# Reshaping a minibinder against a bacterial 4VR domain protein

A phenylalanine on a loop marked one end of this binding site, beside a stretch of helices lined with leucines and tyrosines. It belonged to our target, a bacterial 4-vinyl reductase (4VR) domain-containing protein.

Here was the target: MSQEKKIEFEVDRRFDPVKSRHFLNGVCTVLHCHHYATLYSQLALDAVNFNGADHLVEASEDTFYEVLNSYYLNKGATTAEEKVEIARQYWQAVGMGLIQFTGVGKFEILAEMEYSHLDEGWLKKWGGSKKPVNLFTVGFVAAVAALVNEKPVRSFRVTETKSLVCGDEKSEFKGVAA

And here was the starting minibinder, 78 residues long: GLSVLTIRVNKKDISPEDFLKALFKSLMLAPFDDDDDDDSFLFIEFDEDDDELTVRVYSDDPDDPIFQFFKDFFERYQ

Predicted starting complex, target first:
């Protein structure tokens, strides 16, 4: 029995049939299929003259910061280890991928994914890419880094340094304190 | 054939960056089905001059929920 999993992410999914809305742990959310996740990333990346990628990363960070912070407060998760493990389980529960946080600290966060819903969809739709495209996960990692360090959104700048769509064996993310 | 939605946004009313921020925030909450539909095509084009941002959304399936999302979103900014 692992003693490291004393606080686990609980999944309470609710569907409101009147408004066709899904709720995960009391927050309205939509589980994106990979077709739409790749479309959002393509749209943001194509909007280069308007900082589209930055805006999608910020929207992702804001959304997942709120989701995770609400859960941490409700369940009394306070340590970095608890927060990181909950974040890992959350990303898997919403189907975005199998993320591992390989370094978590005051000035740096490191994460990697061997399997990614968005990258799988991109490969199926477009094939490979010359540059990373997983803006959702960039924002998510930034949210985790901020929450682990008890800082507001925009406290970390995260980049995707390796990507499955670029032919790498894993996608990798590196965040540094801003 | 392709269906096309077009909106022309006056930059005096909202900046292109603020328009994109609103769009992406709305997309994060948009209801979508969980269907993996490889048959649909959707493409979005941005065009800009000194006074206006023009956004066109092309789709081969106008009943696609994401195409309908853009239709509703654009109606708010007409």
């Amino acid at each position: 029995m692992s003693q490291e999993k004393k606080i686990e992410f609980e999944v309470d999914r609710r569907f409101d049939p009147v408004k066709s809305r899904h709720f995960l742990n009391g927050v309205c959310t939509v589980l994106h299929c990979h077709h739409y996740a790749t479309l959002y990333s393509q749209l943001a990346l194509d909007a280069v003259n308007f900082n589209g990628a930055d805006h999608l990363v910020e929207a992702s960070e804001d959304t997942f910061y709120e989701v995770l912070n609400s859960y941490y407060l409700n369940k009394g998760a306070t340590t970095a280890e608890e927060k990181v493990e909950i974040a890992r389980q959350y990303w898997q529960a919403v189907g975005m991928g199998l993320i591992q946080f390989t370094g978590v600290g005051k000035f740096e966060i490191l994460a990697e994914m061997e399997y990614s819903h968005l990258d799988e969809g991109w490969l199926k739709k477009w094939g490979g890419s010359k540059k990373p495209v997983n803006l959702f996960t960039v924002g998510f990692v930034a949210a985790v880094a901020a929450l682990v360090n008890e800082k507001p959104v925009r406290s970390f700048r995260v980049t995707e340094t390796k990507s499955l769509v670029c032919g790498d064996e894993k996608s990798e993310f590196k965040g540094v304190a801003a | 054939g392709l269906s096309v939605l077009t909106i022309r946004v006056n930059k005096k009313d909202i900046s292109p960056e603020d328009f994109l921020k609103a769009l992406f925030k709305s997309l994060m909450l948009a209801p979508f089905d969980d269907d993996d539909d490889d048959d649909s095509f959707l493409f979005i084009e941005f065009d800009e001059d000194d006074d206006e941002l023009t956004v066109r959304v092309y789709s081969d399936d106008p009943d696609d929920p994401i195409f309908q999302f853009f239709k509703d979103f654009f109606e708010r900014y007409q």

Every structure and binding effect I describe was computed, and none was measured at the bench. Names like F50, that phenylalanine, always mean target residues, while numbered positions belong to the binder.

At the start, the binder's first helix ran from F50 past H55 toward Y40, its second strand lay against L39 and L43, and loops reached toward Y36. Each candidate was compared with its parent, the best design so far.

## E to N at position 17, D to E at 35

Once E to N at position 17 and D to E at 35 were made, the binder was predicted to grip more tightly. On the first helix, the glutamate had rested on F50 and hydrogen-bonded to N51. Asparagine bonded to both N51 and H55, while loop position 35 still only grazed C33. The amide seemed the likelier contributor, but neither substitution was tested alone. Both were kept.

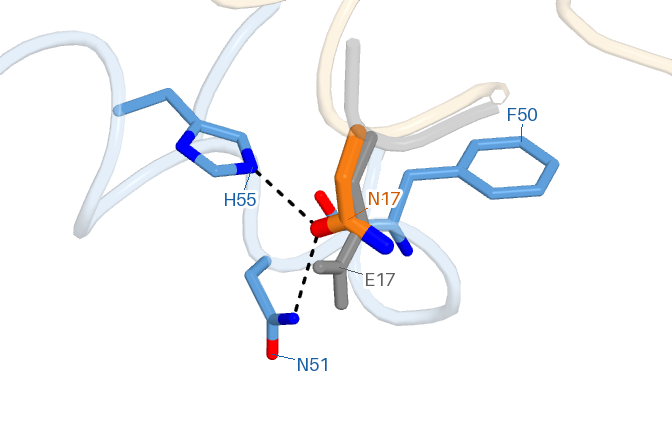
E to N at position 17, with the old side chain gray, the new one orange, and target F50, N51 and H55 blue. Here and below, any dashes link polar atoms that lie close in one sampled model; the text goes by what most predictions agree on, which may be fewer bonds.

## N to V at position 17, K to L at 25, D to L at 36, I to M at 66

Following N to V at position 17, K to L at 25, D to L at 36 and I to M at 66, modelled binding was far weaker, and the parent stayed. The candidate could not be placed reliably. Valine cannot make asparagine's hydrogen bonds, but the changes near A59, H34 and Y36 might also have mattered.

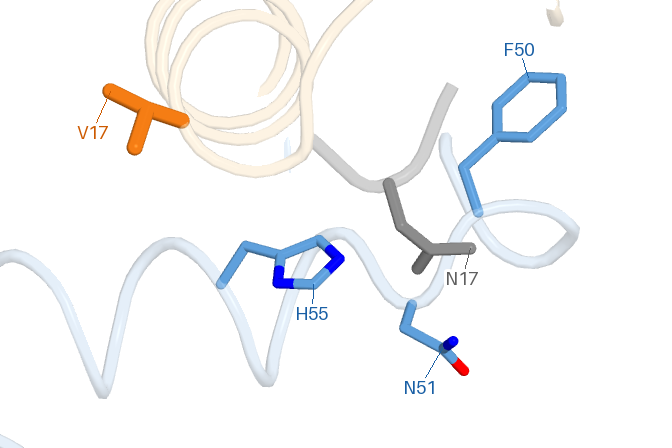
N to V at position 17, overlaid on the parent's pose, with F50, N51 and H55.

## K to N at position 21

The prediction for K to N at position 21 placed it far below the parent, so it was dropped. This first-helix lysine had lain against H55, and without it no dependable binding arrangement emerged. Perhaps asparagine was too short to cover the ring, or suited the helix poorly.

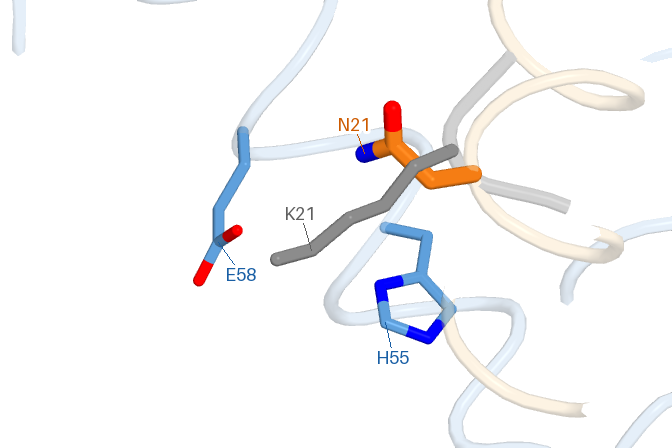
K to N at position 21, overlaid on the parent's pose, with H55 and E58.

## P to V at position 31, I to M at 44

With P to V at position 31 and I to M at 44, the expected grip loosened, and neither was kept. The loop proline had brushed V30, and the strand isoleucine had nestled against L39 and L43. The new pose was uncertain, so a floppier loop or poorer packing remained guesses.

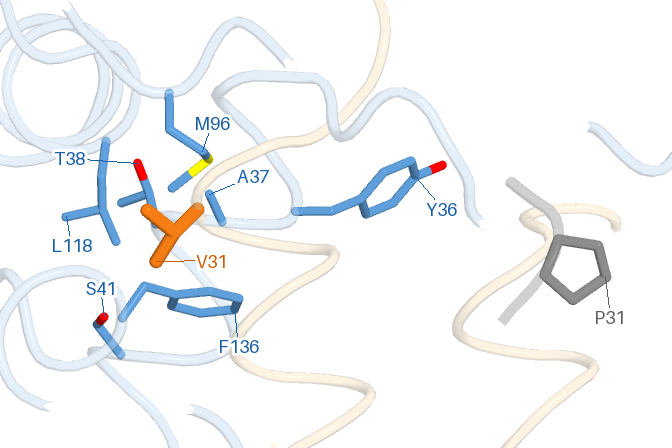
P to V at position 31, overlaid on the parent's pose, with target residues including Y36, A37 and F136.

## D to K at position 50

After D to K at position 50, the binder was predicted to bind more strongly and became the parent. Neither side chain made a lasting target contact from this loop. Elsewhere, position 31 met S20 and position 46 left L43, but the contacts offered no clear explanation.

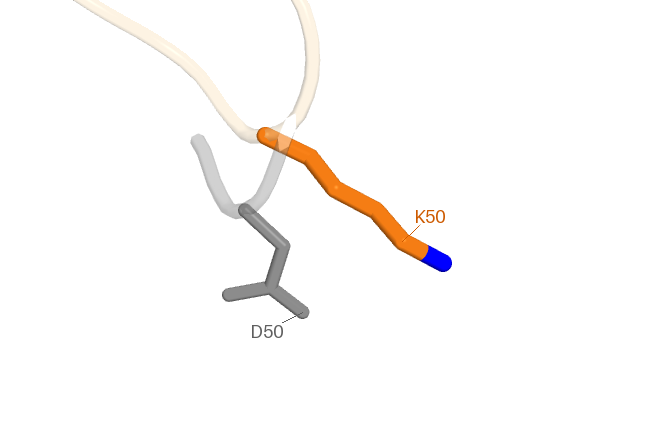
D to K at position 50, with no target residue near enough to draw.

## S to A at position 40, F to E at 43, F to Q at 46, I to L at 66

The calculation put S to A at position 40, F to E at 43, F to Q at 46 and I to L at 66 above the parent, and all four went forward. On the second strand, glutamine 46 kept the phenylalanine's contact with F50 and added hydrogen bonds to the backbone of D46, V48 and N49. An amide plausibly suited those backbone groups.

Meanwhile, the backbone at 40 bonded to H35 and K125, position 43 let go of Q42, and leucine 66 reached Y40 as well as Y36. The credit belonged to the group.

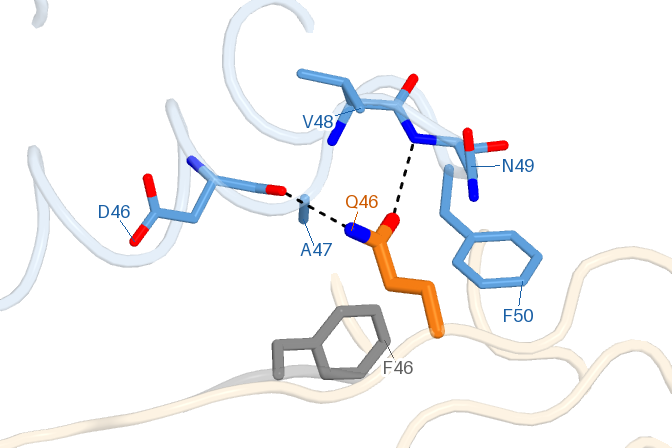
F to Q at position 46, the old binder overlaid on the new pose, with D46, A47, V48, N49 and F50.

## L to Y at position 27, P to L at 31

Once L to Y at position 27 and P to L at 31 were made, the computed grip was far looser, and the parent stood. The helix leucine had leaned on Y40 and the proline on R21. Tyrosine may have crowded the interface, or the loop may have needed proline; there was no trustworthy pose to tell us.

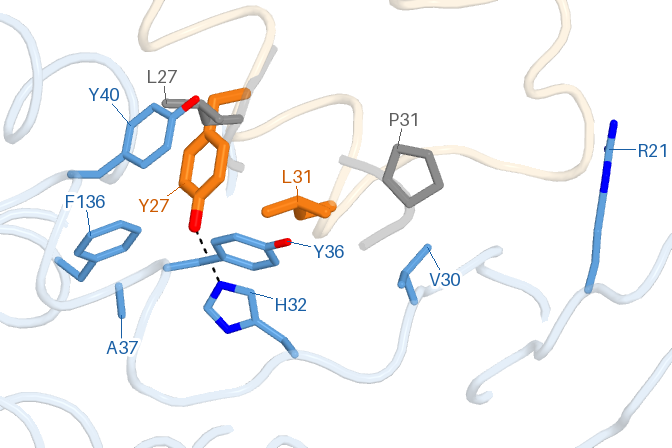
L to Y at position 27 and P to L at 31, with target residues including R21, Y36 and Y40.

## D to T at position 34

Following D to T at position 34, predicted binding was about as strong as before. The loop aspartate had skimmed L31 and C33, whereas threonine settled against C33. The closer contact brought no evident benefit, and aspartate stayed.

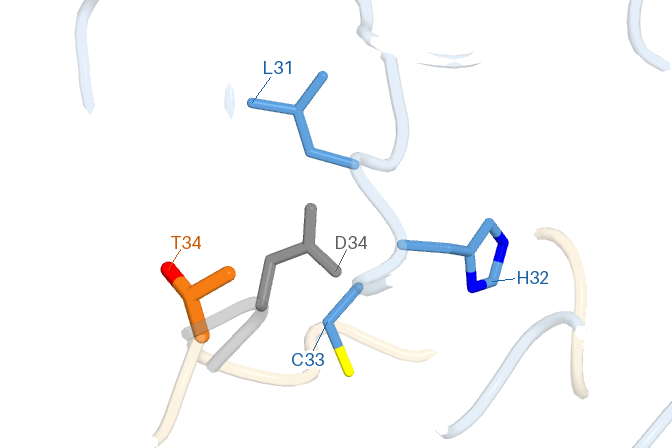
D to T at position 34, with L31, H32 and C33.

## D to F at position 64

Modelling placed D to F at position 64 level with the parent, which was retained. This loop residue exchanged a hydrogen bond to Y36 for packing against it, apparently an even trade.

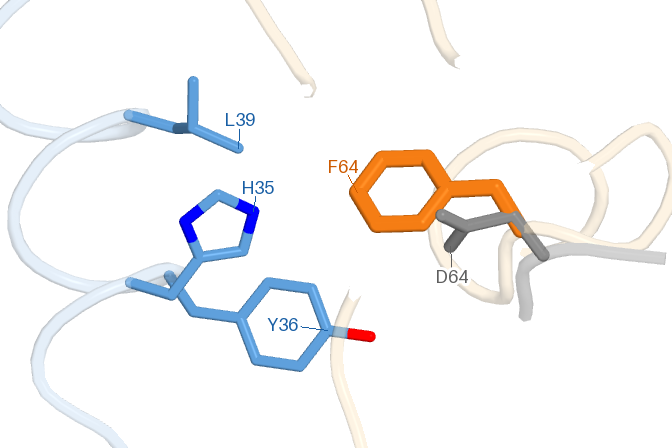
D to F at position 64, with H35, Y36 and L39.

## M to N at position 28, P to N at 31, E to D at 35, L to I at 53

With M to N at position 28, P to N at 31, E to D at 35 and L to I at 53, the binder was expected to hold far more loosely. It found no convincing pose and was discarded. The helix methionine had sat among A59, S60, T63 and F136, where a short polar amide would probably fit poorly. But contacts from 31 to R21 and from 53 to F50 were also at stake.

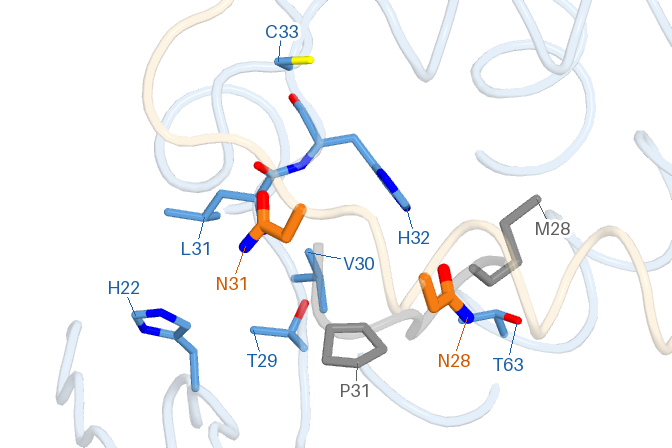
M to N at position 28 and P to N at 31, overlaid on the parent's pose, with target residues including V30, H32 and T63.

## F to E at position 41

After F to E at position 41, modelled binding was stronger, and the substitution was kept. The second-strand phenylalanine had made only glancing contact with L39 and K125. Glutamate formed a salt bridge with K125, and that charge pairing probably explained the gain.

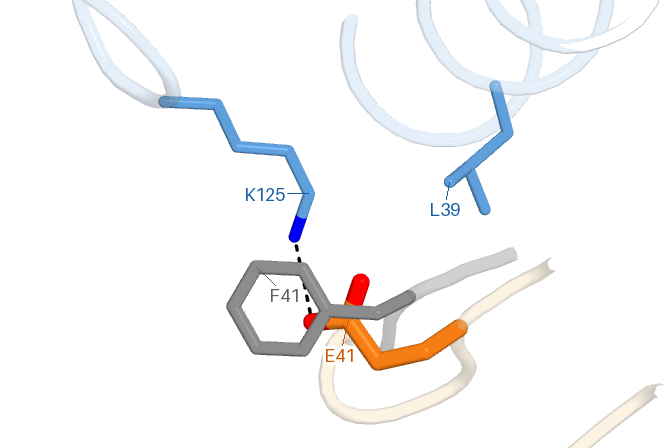
F to E at position 41, with L39 and K125.

## D to S at position 38, L to A at 42

The prediction ranked D to S at position 38 with L to A at 42 above the parent, and both were adopted. Loop position 38 shifted from H35 to Y36. On the strand, alanine gave up L39 but kept L43 and a backbone hydrogen bond to Q42. In the second helix, leucine 66 moved from Y40 to L39 and phenylalanine 70 met L43. The smaller side chain may have made room for that helix, though its effect was not isolated.

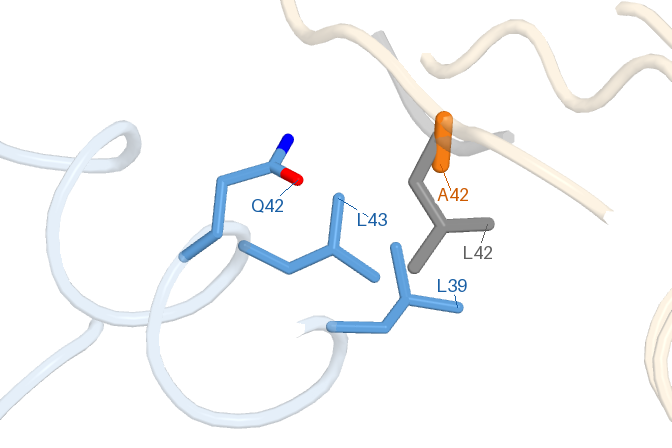
L to A at position 42, with L39, Q42 and L43.

## D to G at position 36

Once D to G at position 36 was made, the predicted grip was about as tight as the parent's. Neither residue engaged the target steadily from this loop, and the substitution was left behind.

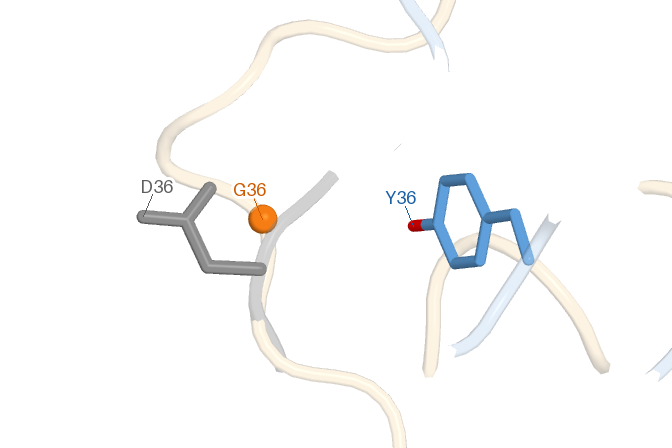
D to G at binder position 36, with target Y36.

## F to Y at position 24, L to M at 27

Following F to Y at position 24 and L to M at 27, computed binding was weaker, so the parent remained. The first-helix phenylalanine had filled a pocket of L43, A44, G52, H55 and L56. Tyrosine added hydrogen bonds to the backbone of L43 and A44, while methionine kept leucine's contact with Y40. Burying a hydroxyl or ordering a flexible methionine may have cost more than those bonds repaid.

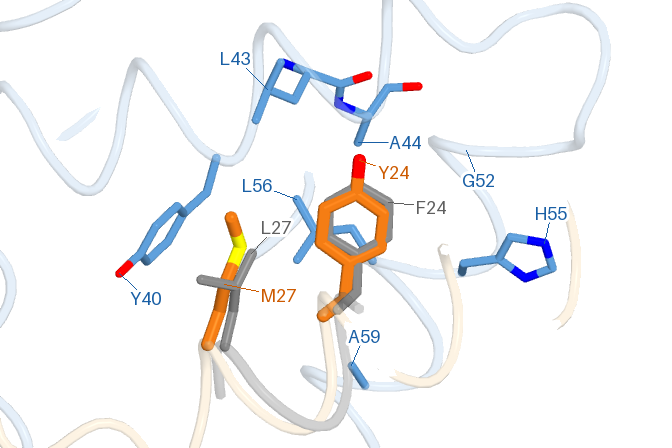
F to Y at position 24 and L to M at 27, with target residues including Y40, L43, A44 and L56.

## F to M at position 32, E to W at 52

Modelling put F to M at position 32 with E to W at 52 far below the parent, and both were dropped. In the loop, methionine touched Y36 as phenylalanine had. On the third strand, tryptophan lost a faint contact with F50. Losing an aromatic partner for Y36 might have hurt, but these contacts did not explain so large a fall.

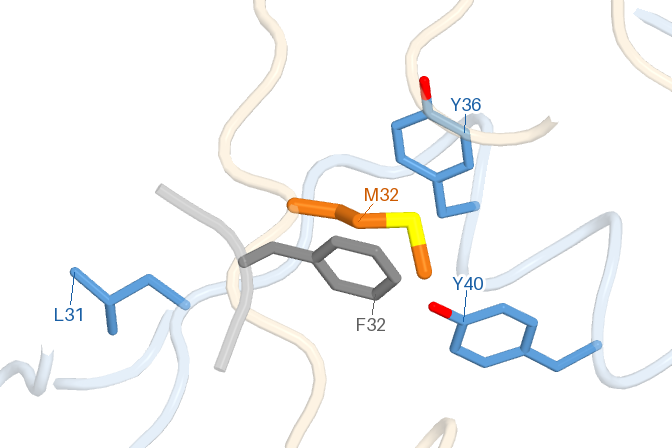
F to M at position 32, with L31, Y36 and Y40.

## A to F at position 30

After A to F at position 30, the binder was expected to bind about as strongly as before. Phenylalanine reached Y36, where the loop alanine had no stable contact, yet that earned no advantage and was not carried forward.

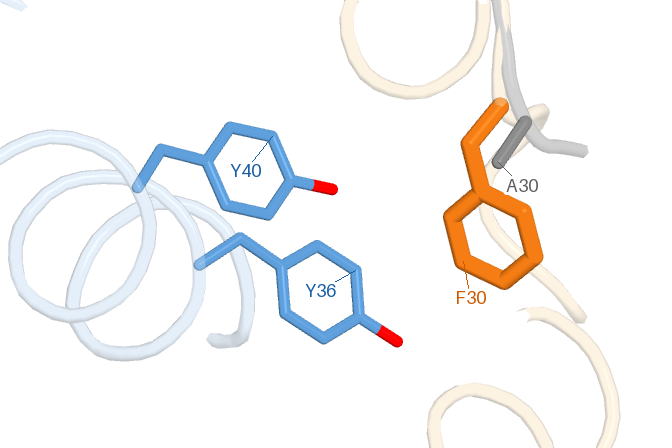
A to F at position 30, with Y36 and Y40.

## What this target wanted from a binder

The best design was the candidate that introduced serine 38 and alanine 42. It also carried asparagine 17, glutamates 35, 41 and 43, alanine 40, glutamine 46, lysine 50 and leucine 66. Its predicted binding far surpassed the start's, and its interface was modelled with confidence.

Here was its sequence: GLSVLTIRVNKKDISPNDFLKALFKSLMLAPFDDEDDSDAEAEIEQDEDKDELTVRVYSDDPDDPLFQFFKDFFERYQ

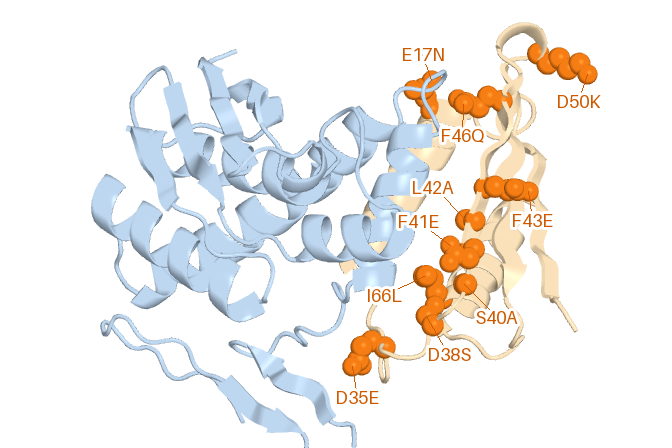
The final complex, with the target pale blue, the binder pale orange, and side chains changed from the start as orange spheres.

So what did the predictions favor? They favored a nonpolar face on the first helix: proline 16 and leucine 20 on F50, phenylalanine 24 in the pocket, leucine 27 on Y40 and methionine 28 toward F136. Around it, leucine 53 met F50, and phenylalanine 32, isoleucine 44, leucine 66 and phenylalanine 70 covered Y36, L39 and L43, with a small residue at 42.

At the edges, they favored polar side chains with definite partners: amides at 17 for N51 and H55 and at 46 for the backbone just before F50, lysine at 21 against H55, and an acid at 41 for K125. Of these, only the last two were supported by single substitutions. Lysine at 50 also helped on its own, for no visible reason.

The predictions argued against asparagine at 21 and disfavored every candidate that altered 24, 27, 28, 31 or 32, although those changes always came with others. Extra packing from loop positions 30, 34 or 64 bought no predicted gain.